Editing a nanobody against a Vibrio purine NTP pyrophosphatase

The target is a non-canonical purine NTP pyrophosphatase from Vibrio: MKIVTSNQKKLGEFRRLLQDNSITAALGLDLKEVASDDPITVIKYKCLAAGEGCVVEDTVLEIDGECVTDIRYKLSELQDRSTPSRLSWITTLGLITNGTLSVYQGVILGDFKPCPILPNDAFGFDPYFKPDGSDSTLYELELLGDKDLYSARHKAITALKNGSRLLALPISEIPPWTGAWQNEE

The starting nanobody, numbered sequentially rather than by an antibody scheme: QVQLVESGGGSVQPGGSLRLSCVVSGYTFDIFYVGWFRQVPGKGLEWVSGIYLIGGNTYYADSVKGRFTISQDNAKNTVYLQMNSLKPEDTAMYYCAAYELDSKGESLTAYWGKGTQVTVSS

This is the structural model for those sequences.
């Protein structure tokens, strides 16, 4: 199995959760993303670009129901709100096998937690994300060894492992993309 | 690469003042937060103060609130820590750290300076 990622923490999570250290990264693929708010549309065209036998991943953070294009411009405002903003972390996986695209998804909900002290070993936004059902952030849950219970990526990878597809369709039914492409700066 | 250079440390008497500087250079476009930390030999790092560069929000540890002020000068790519009413317990090596986060929030990287010594003694 090859995973299309340059993020070493993502690759490590795939290897750990699938219990397969032979999993390799498909490096050198320049996968542009279509400009769409629908993660299913994004993953379809990302998978077509990656080709057969490559797992592709797309993770979207939503804040108060809105997809965020640049979280850095929102963090200061979010830090000082009197009520926590609602968060959704959505991980979508795609894989083409024998000309069929299979899609898997994991979703978690939570609240924004202010973080004046940033650790240097966190996974991205994790210090700010307090999942529903826990008093701890995803960063703190990782330190305790409990993050898997509250991880969108864990849920998506578990669905992939178990063959629990969100959807499947022949790649021949996916039309060429004619819309805009995302900036990837 | 992001590089940080601290300066402004030294020796002062209790009640004195110092201003620390942290000059941030290199690929700074993704830097969103700068923090000051301090370390007493034989102890762990203690967070002192932090600033969100885009919105300008500032935060302080309870032990320094009202005495220390963090600020930025974007024209000089510099973050300052003004330290007033210094106490012997403020004696430490002071480090700045700059934090880089990608626009999607998937990757967080911290860059550290080498530190500047502050000594408060009579």
């Amino acid at each position: 199995m090859k995973i299309v990622t340059s993020n070493q923490k993502k690759l490590g999570e795939f290897r750990r959760l699938l219990q397969d250290n032979s999993i390799t990264a498909a490096l050198g693929l320049d996968l542009k993303e279509v400009a769409s708010d629908d993660p299913i549309t994004v993953i379809k065209y990302k998978c077509l670009a990656a080709g057969e036998g490559c797992v592709v991943e797309d993770t979207v953070l939503e804040i108060d129901g809105e997809c965020v294009t640049d979280i850095r411009y929102k963090l200061s405002e979010l830090q000082d709100r009197s009520t926590p903003s609602r968060l959704s972390w959505i991980t979508t996986l795609g894989l083409i096998t024998n000309g069929t695209l299979s899609v898997y998804q994991g979703v978690i909900l939570g609240d924004f937690k202010p973080c004046p002290i940033l650790p240097n070993d966190a996974f991205g936004f994790d210090p700010y994300f307090k999942p529903d059902g826990s008093d701890s952030t995803l960063y703190e849950l990782e330190l305790l060894g409990d993050k898997d219970l509250y991880s969108a990526r864990h849920k998506a990878i578990t669905a992939l492992k178990n063959g629990s597809r969100l959807l499947a369709l022949p790649i021949s039914e996916i039309p060429p993309w004619t819309g805009a492409w995302q900036n990837e700066e | 690469q992001v590089q940080l250079v601290e300066s402004g440390g030294g020796s002062v008497q209790p009640g004195g003042s110092l201003r620390l500087s942290c000059v941030v250079s290199g690929y700074t476009f993704d830097i969103f937060y700068v923090g000051w930390f301090r370390q007493v030999p034989g102890k762990g790092l203690e967070w002192v103060s932090g600033i969100y560069l885009i919105g300008g929000n500032t935060y302080y540890a309870d032990s320094v609130k009202g005495r220390f002020t963090i600020s930025q000068d974007n024209a000089k790519n510099t973050v300052y820590l003004q330290m007033n009413s210094l106490k012997p317990e403020d004696t430490a090596m002071y480090y700045c750290a700059a934090y880089e986060l990608d626009s999607k929030g998937e990757s967080l990287t911290a860059y550290w300076g080498k530190g500047t010594q502050v000594t408060v003694s009579s």

Everything said here about structure and binding comes from computation, not measurement.

The first variant combines I54W and N57T in CDR2. The binder's I54 packs on target R72 and Y73, while N57 rests on S76 and hydrogen-bonds to D80. The predicted call: better, so both edits are kept. W54 packs on Y73 alone, and T57 holds on to D80 while adding hydrogen bonds to S76. A richer polar network may help, but this variant cannot separate the two edits.

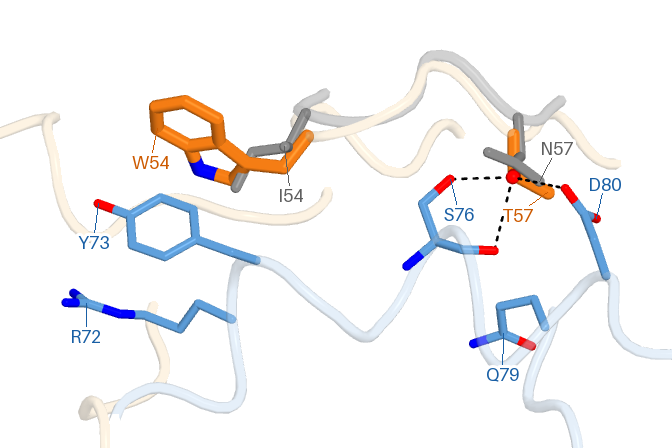
N57T and I54W near target R72, Y73, S76, Q79 and D80, with old side chains gray, new ones orange and target residues blue. These views use one predicted model apiece and draw its polar contacts as dashes; the text counts only contacts that most of the models share.

Next is G55L, at a CDR2 glycine that only grazes target S76. The predicted outcome is a loss of affinity against the best design so far. Leucine packs on S76, but the binder's Y52 loses that contact and T57 loses its backbone-mediated bonds there. The added bulk probably disturbs how the loop sits.

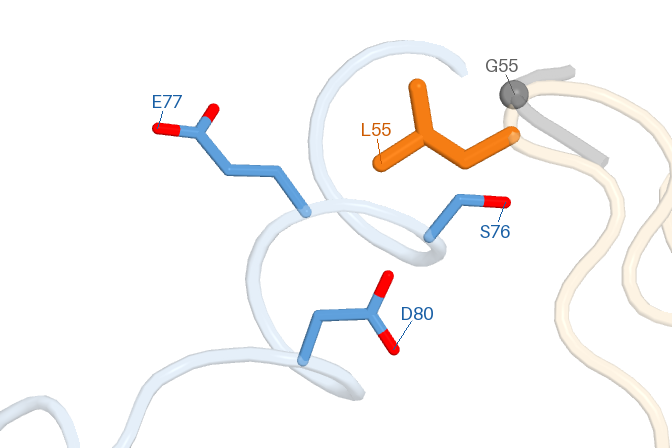
G55L beside target S76, E77 and D80.

A110S changes a CDR3 alanine resting against target N120. Once it is made, the binder is expected to grip about as tightly as before, and alanine stays. Serine hardly reaches N120, which suggests this small contact matters little.

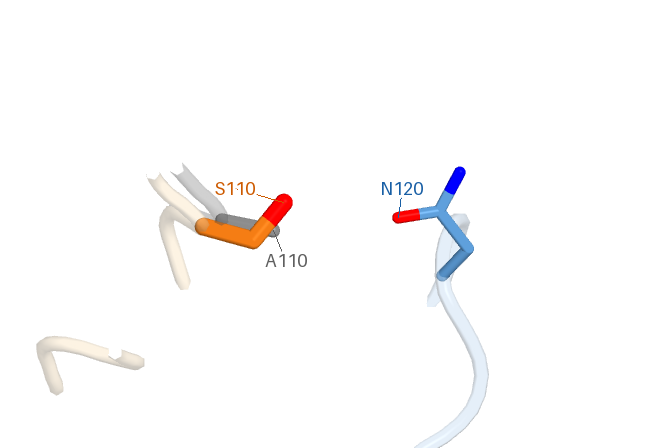
A110S beside target N120.

L101M replaces a CDR3 leucine that packs on target G124. The computed call: better, and it is carried forward. Methionine lies against L75 and F125 instead. Its longer, flexible side chain plausibly reaches hydrophobic surface that branched leucine misses.

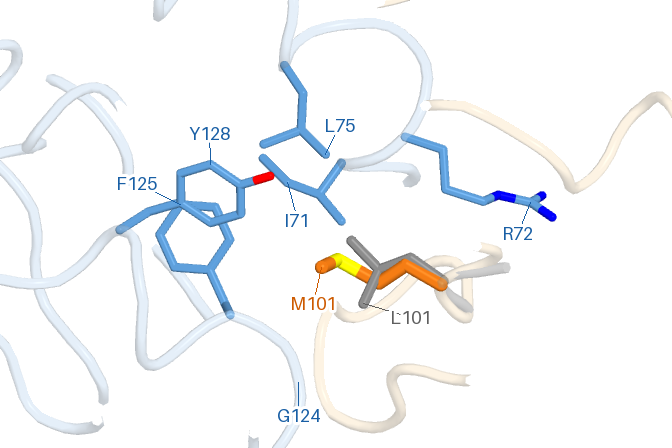
L101M among target I71, R72, L75, G124, F125 and Y128.

With T57K, the residue replaced hydrogen-bonds to target S76 and D80 and packs on the latter. The prediction is essentially unchanged affinity, so threonine remains. Lysine forms a salt bridge with D80, packs on Q79 and D80, and bonds to S76 through its backbone. The charge pair may simply repay the lost threonine bonds.

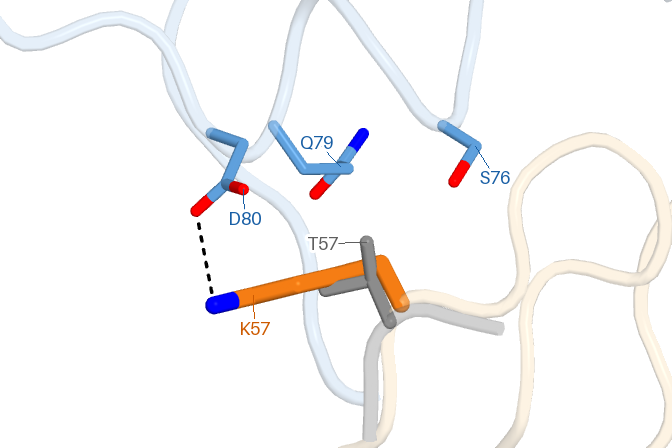
T57K near target S76, Q79 and D80.

D102Y and G105V come together in CDR3. The binder's D102 only brushes target I71 and R72, while G105 bonds backbone to backbone with F125. With both made, the modelled grip is far looser than in the best design so far. Y102 finds no lasting partner. V105 keeps the backbone bond and packs on L61, I71, W89 and F125, yet binder Y33, T57 and Y99 each lose a contact. Valine might wedge the loop out of place, or D102 might support its shape; neither edit is tested alone.

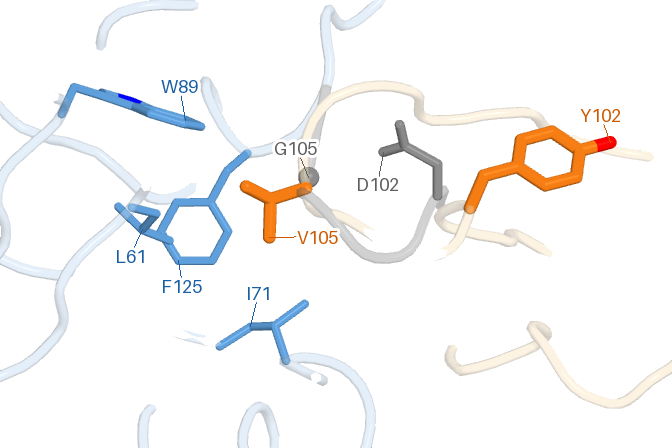
G105V and D102Y, with target L61, I71, W89 and F125.

Y33W alters a CDR1 tyrosine that packs on target P116 and L118 and hydrogen-bonds to the P116 backbone. The predicted call: worse. Tryptophan scarcely touches P116 and loses both the bond and L118. The larger ring probably fits poorly against this target loop.

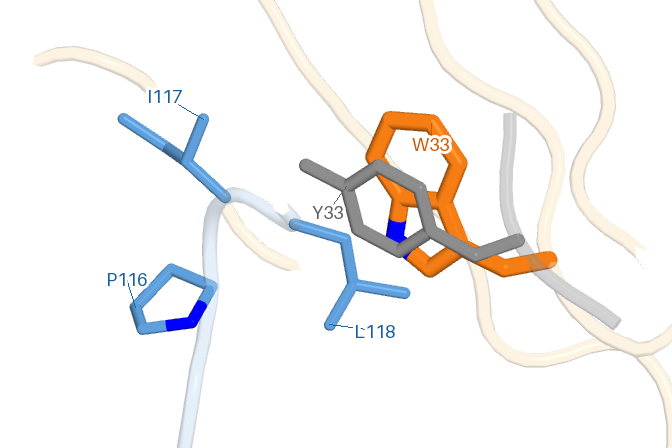
Y33W beside target P116, I117 and L118.

Y52F removes the hydroxyl from a CDR2 tyrosine that packs on target L75, S76, Q79 and Y128 and hydrogen-bonds to Y128 and the C115 backbone. The predicted outcome is a large loss of affinity. Phenylalanine keeps the packing but makes neither bond, which points to the hydroxyl as an anchor.

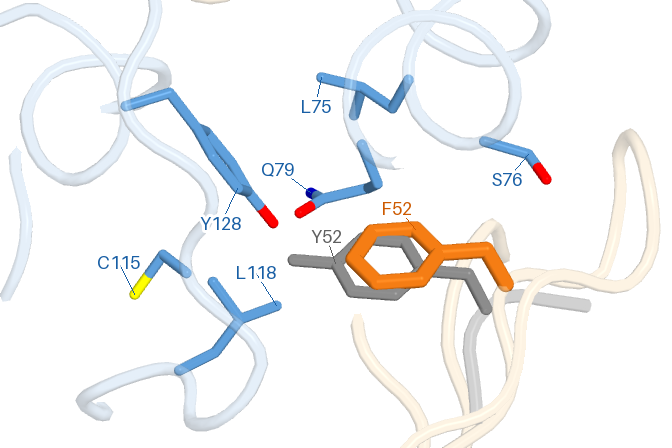
Y52F among target L75, S76, Q79, C115, L118 and Y128.

Another variant pairs Y33F with G55S. The binder's Y33 holds target P116 and L118, and the G55 backbone now bonds to S76. After these edits, the binder is expected to hold on much more loosely. F33 makes only glancing contact with P116, S55 hydrogen-bonds to S76, and binder Y52 loses its C115 bond and Y128 packing. Either edit could be responsible.

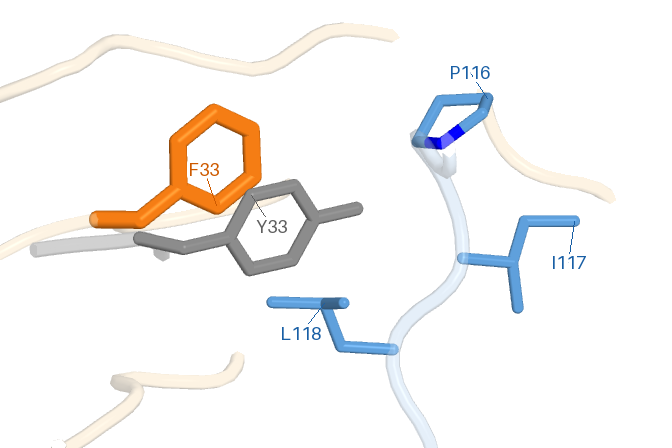
Y33F beside target P116, I117 and L118.

W54I restores the original isoleucine, alongside T57K. The binder's W54 packs on target Y73, and T57 bonds to S76 and D80. The computed call: worse. I54 still touches Y73, and K57 makes its salt bridge with D80. Since T57K alone is roughly neutral, the likely cost is losing tryptophan's broad face against Y73, at least with lysine present.

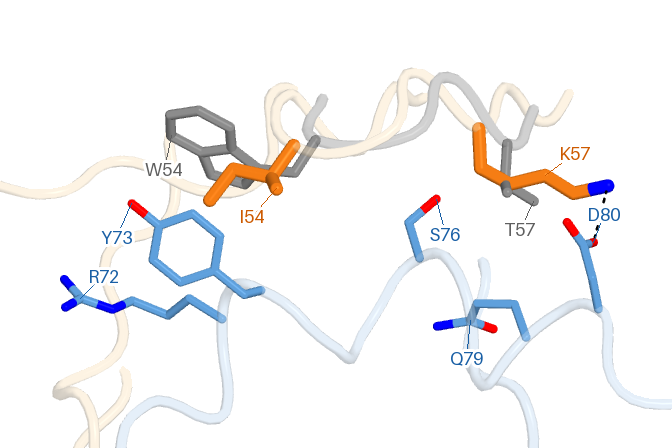
T57K and W54I near target R72, Y73, S76, Q79 and D80.

F32K replaces a CDR1 phenylalanine lying on target L75 and L118. Predicted affinity falls sharply. Lysine settles on no target residue, and binder Y52 and T57 lose contacts too. A positive charge probably suits neither these leucines nor the nearby target R72.

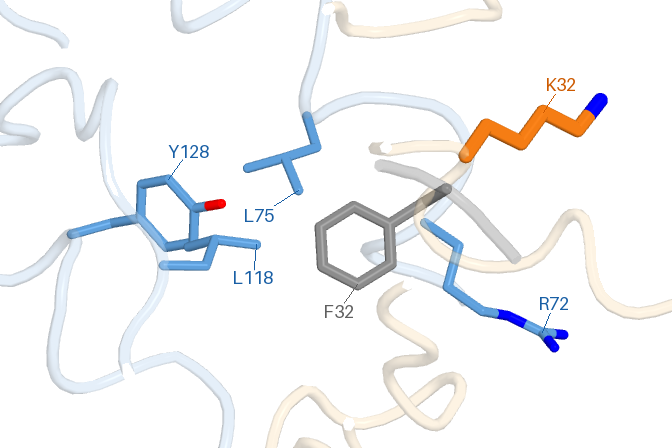
F32K near target R72, L75, L118 and Y128.

F32V changes that same phenylalanine on target L75 and L118. Once it is made, the binder is predicted to grip more tightly, making this the best design so far. Valine packs on R72 and L75, while binder G56 and T57 gain backbone bonds to S76, replacing one from G55. The site seems to want a nonpolar group, and a compact one may let the neighboring loop settle better.

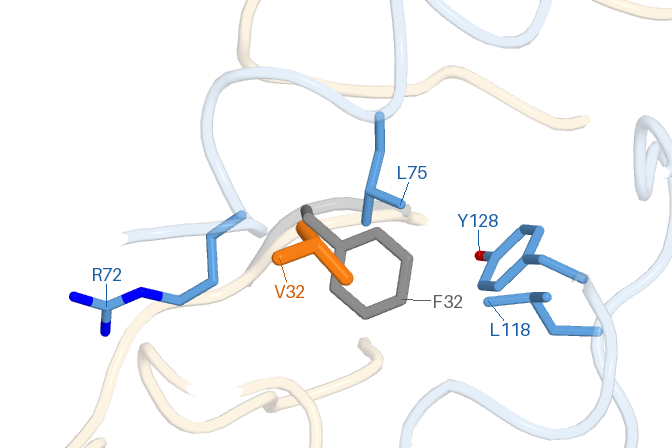
F32V near target R72, L75, L118 and Y128.

Y52V shrinks the tyrosine that spans target L75, S76, Q79 and Y128 and bonds to C115 and Y128. The predicted call: worse. Valine reaches only L75 and S76. Losing the hydrogen bonds again seems costly, although the contacts don't explain why the drop is smaller than with phenylalanine, which was tried on an earlier design.

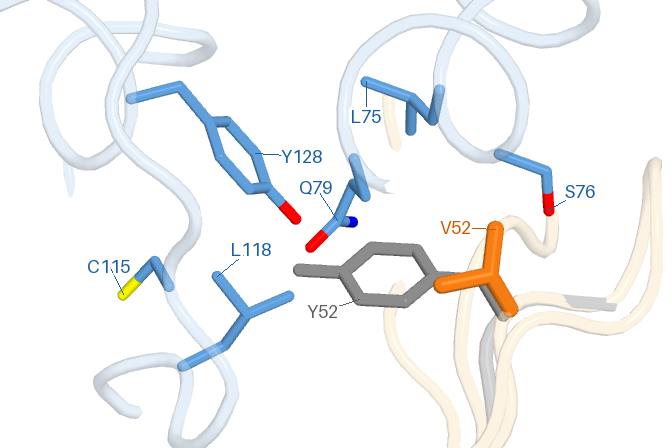
Y52V among target L75, S76, Q79, C115, L118 and Y128.

L108F enlarges a CDR3 leucine packed on target L118 and G124. The modelled outcome is lower affinity. Phenylalanine keeps L118 but trades G124 for A122, and binder M101 loses a contact with R72. The rigid ring may sit less snugly here.

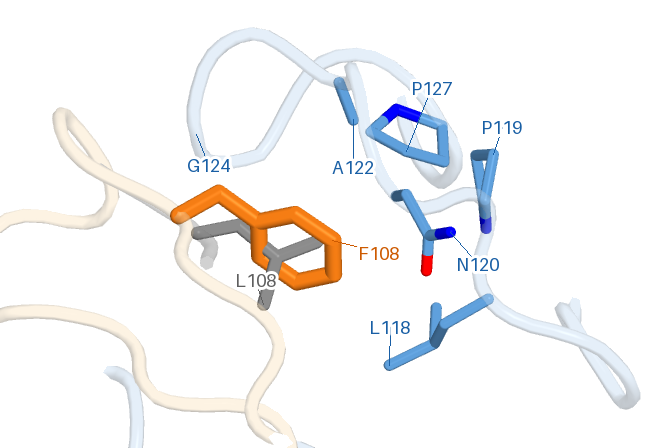
L108F near target L118, P119, N120, A122, G124 and P127.

Y33L swaps out the tyrosine that bonds to target P116 and packs on P116 and L118. With it, the expected grip is about that of the best design so far, so tyrosine stays. Leucine keeps only L118, while binder F37, E106 and L108 gain packing on target I117, F123 and P119, respectively. The hydrogen bond thus looks dispensable here. Contact with L118, which both tryptophan and phenylalanine lose, may matter more.

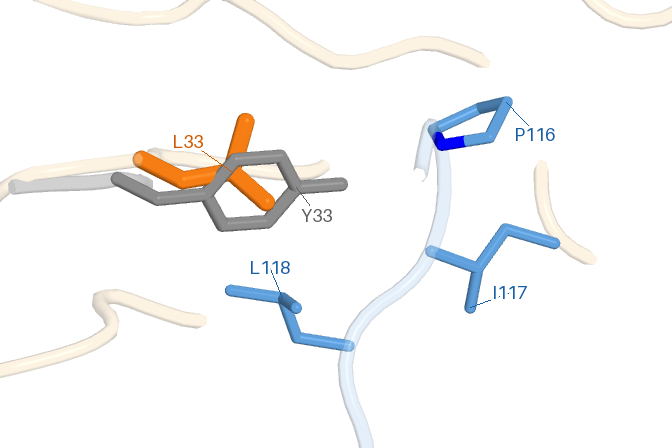
Y33L beside target P116, I117 and L118.

The best design overall carries F32V, I54W, N57T and L101M. It is predicted to bind far better than the start, with a confidently modelled interface.

Its sequence is: QVQLVESGGGSVQPGGSLRLSCVVSGYTFDIVYVGWFRQVPGKGLEWVSGIYLWGGTTYYADSVKGRFTISQDNAKNTVYLQMNSLKPEDTAMYYCAAYEMDSKGESLTAYWGKGTQVTVSS

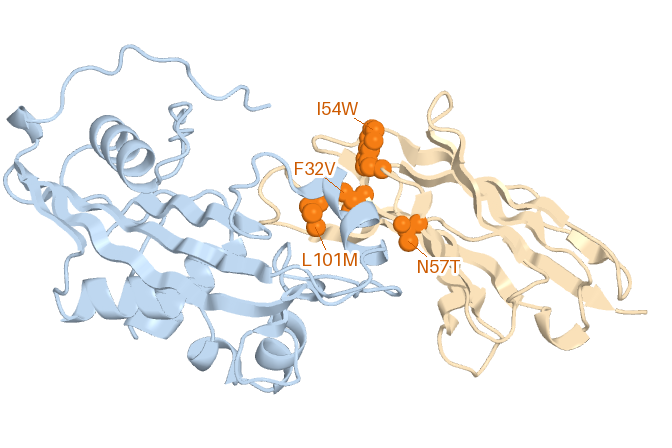
The final complex, with the target pale blue, the binder pale orange and side chains that differ from the start as orange spheres.

For this target, the predictions favor tyrosine at binder position 52, with its hydroxyl reaching target C115 and Y128. They favor compact, nonpolar valine at 32 and flexible methionine at 101, both against target R72 and L75, and probably tryptophan at 54 against Y73. Position 57 takes threonine or lysine to engage target S76 and D80, while tyrosine or leucine at 33 and leucine at 108 cover target L118. Alanine and serine serve about equally at 110. The predictions argue against lysine at 32, tryptophan at 33, phenylalanine or valine at 52, leucine at 55 and phenylalanine at 108, as well as the pairs Y33F with G55S and D102Y with G105V.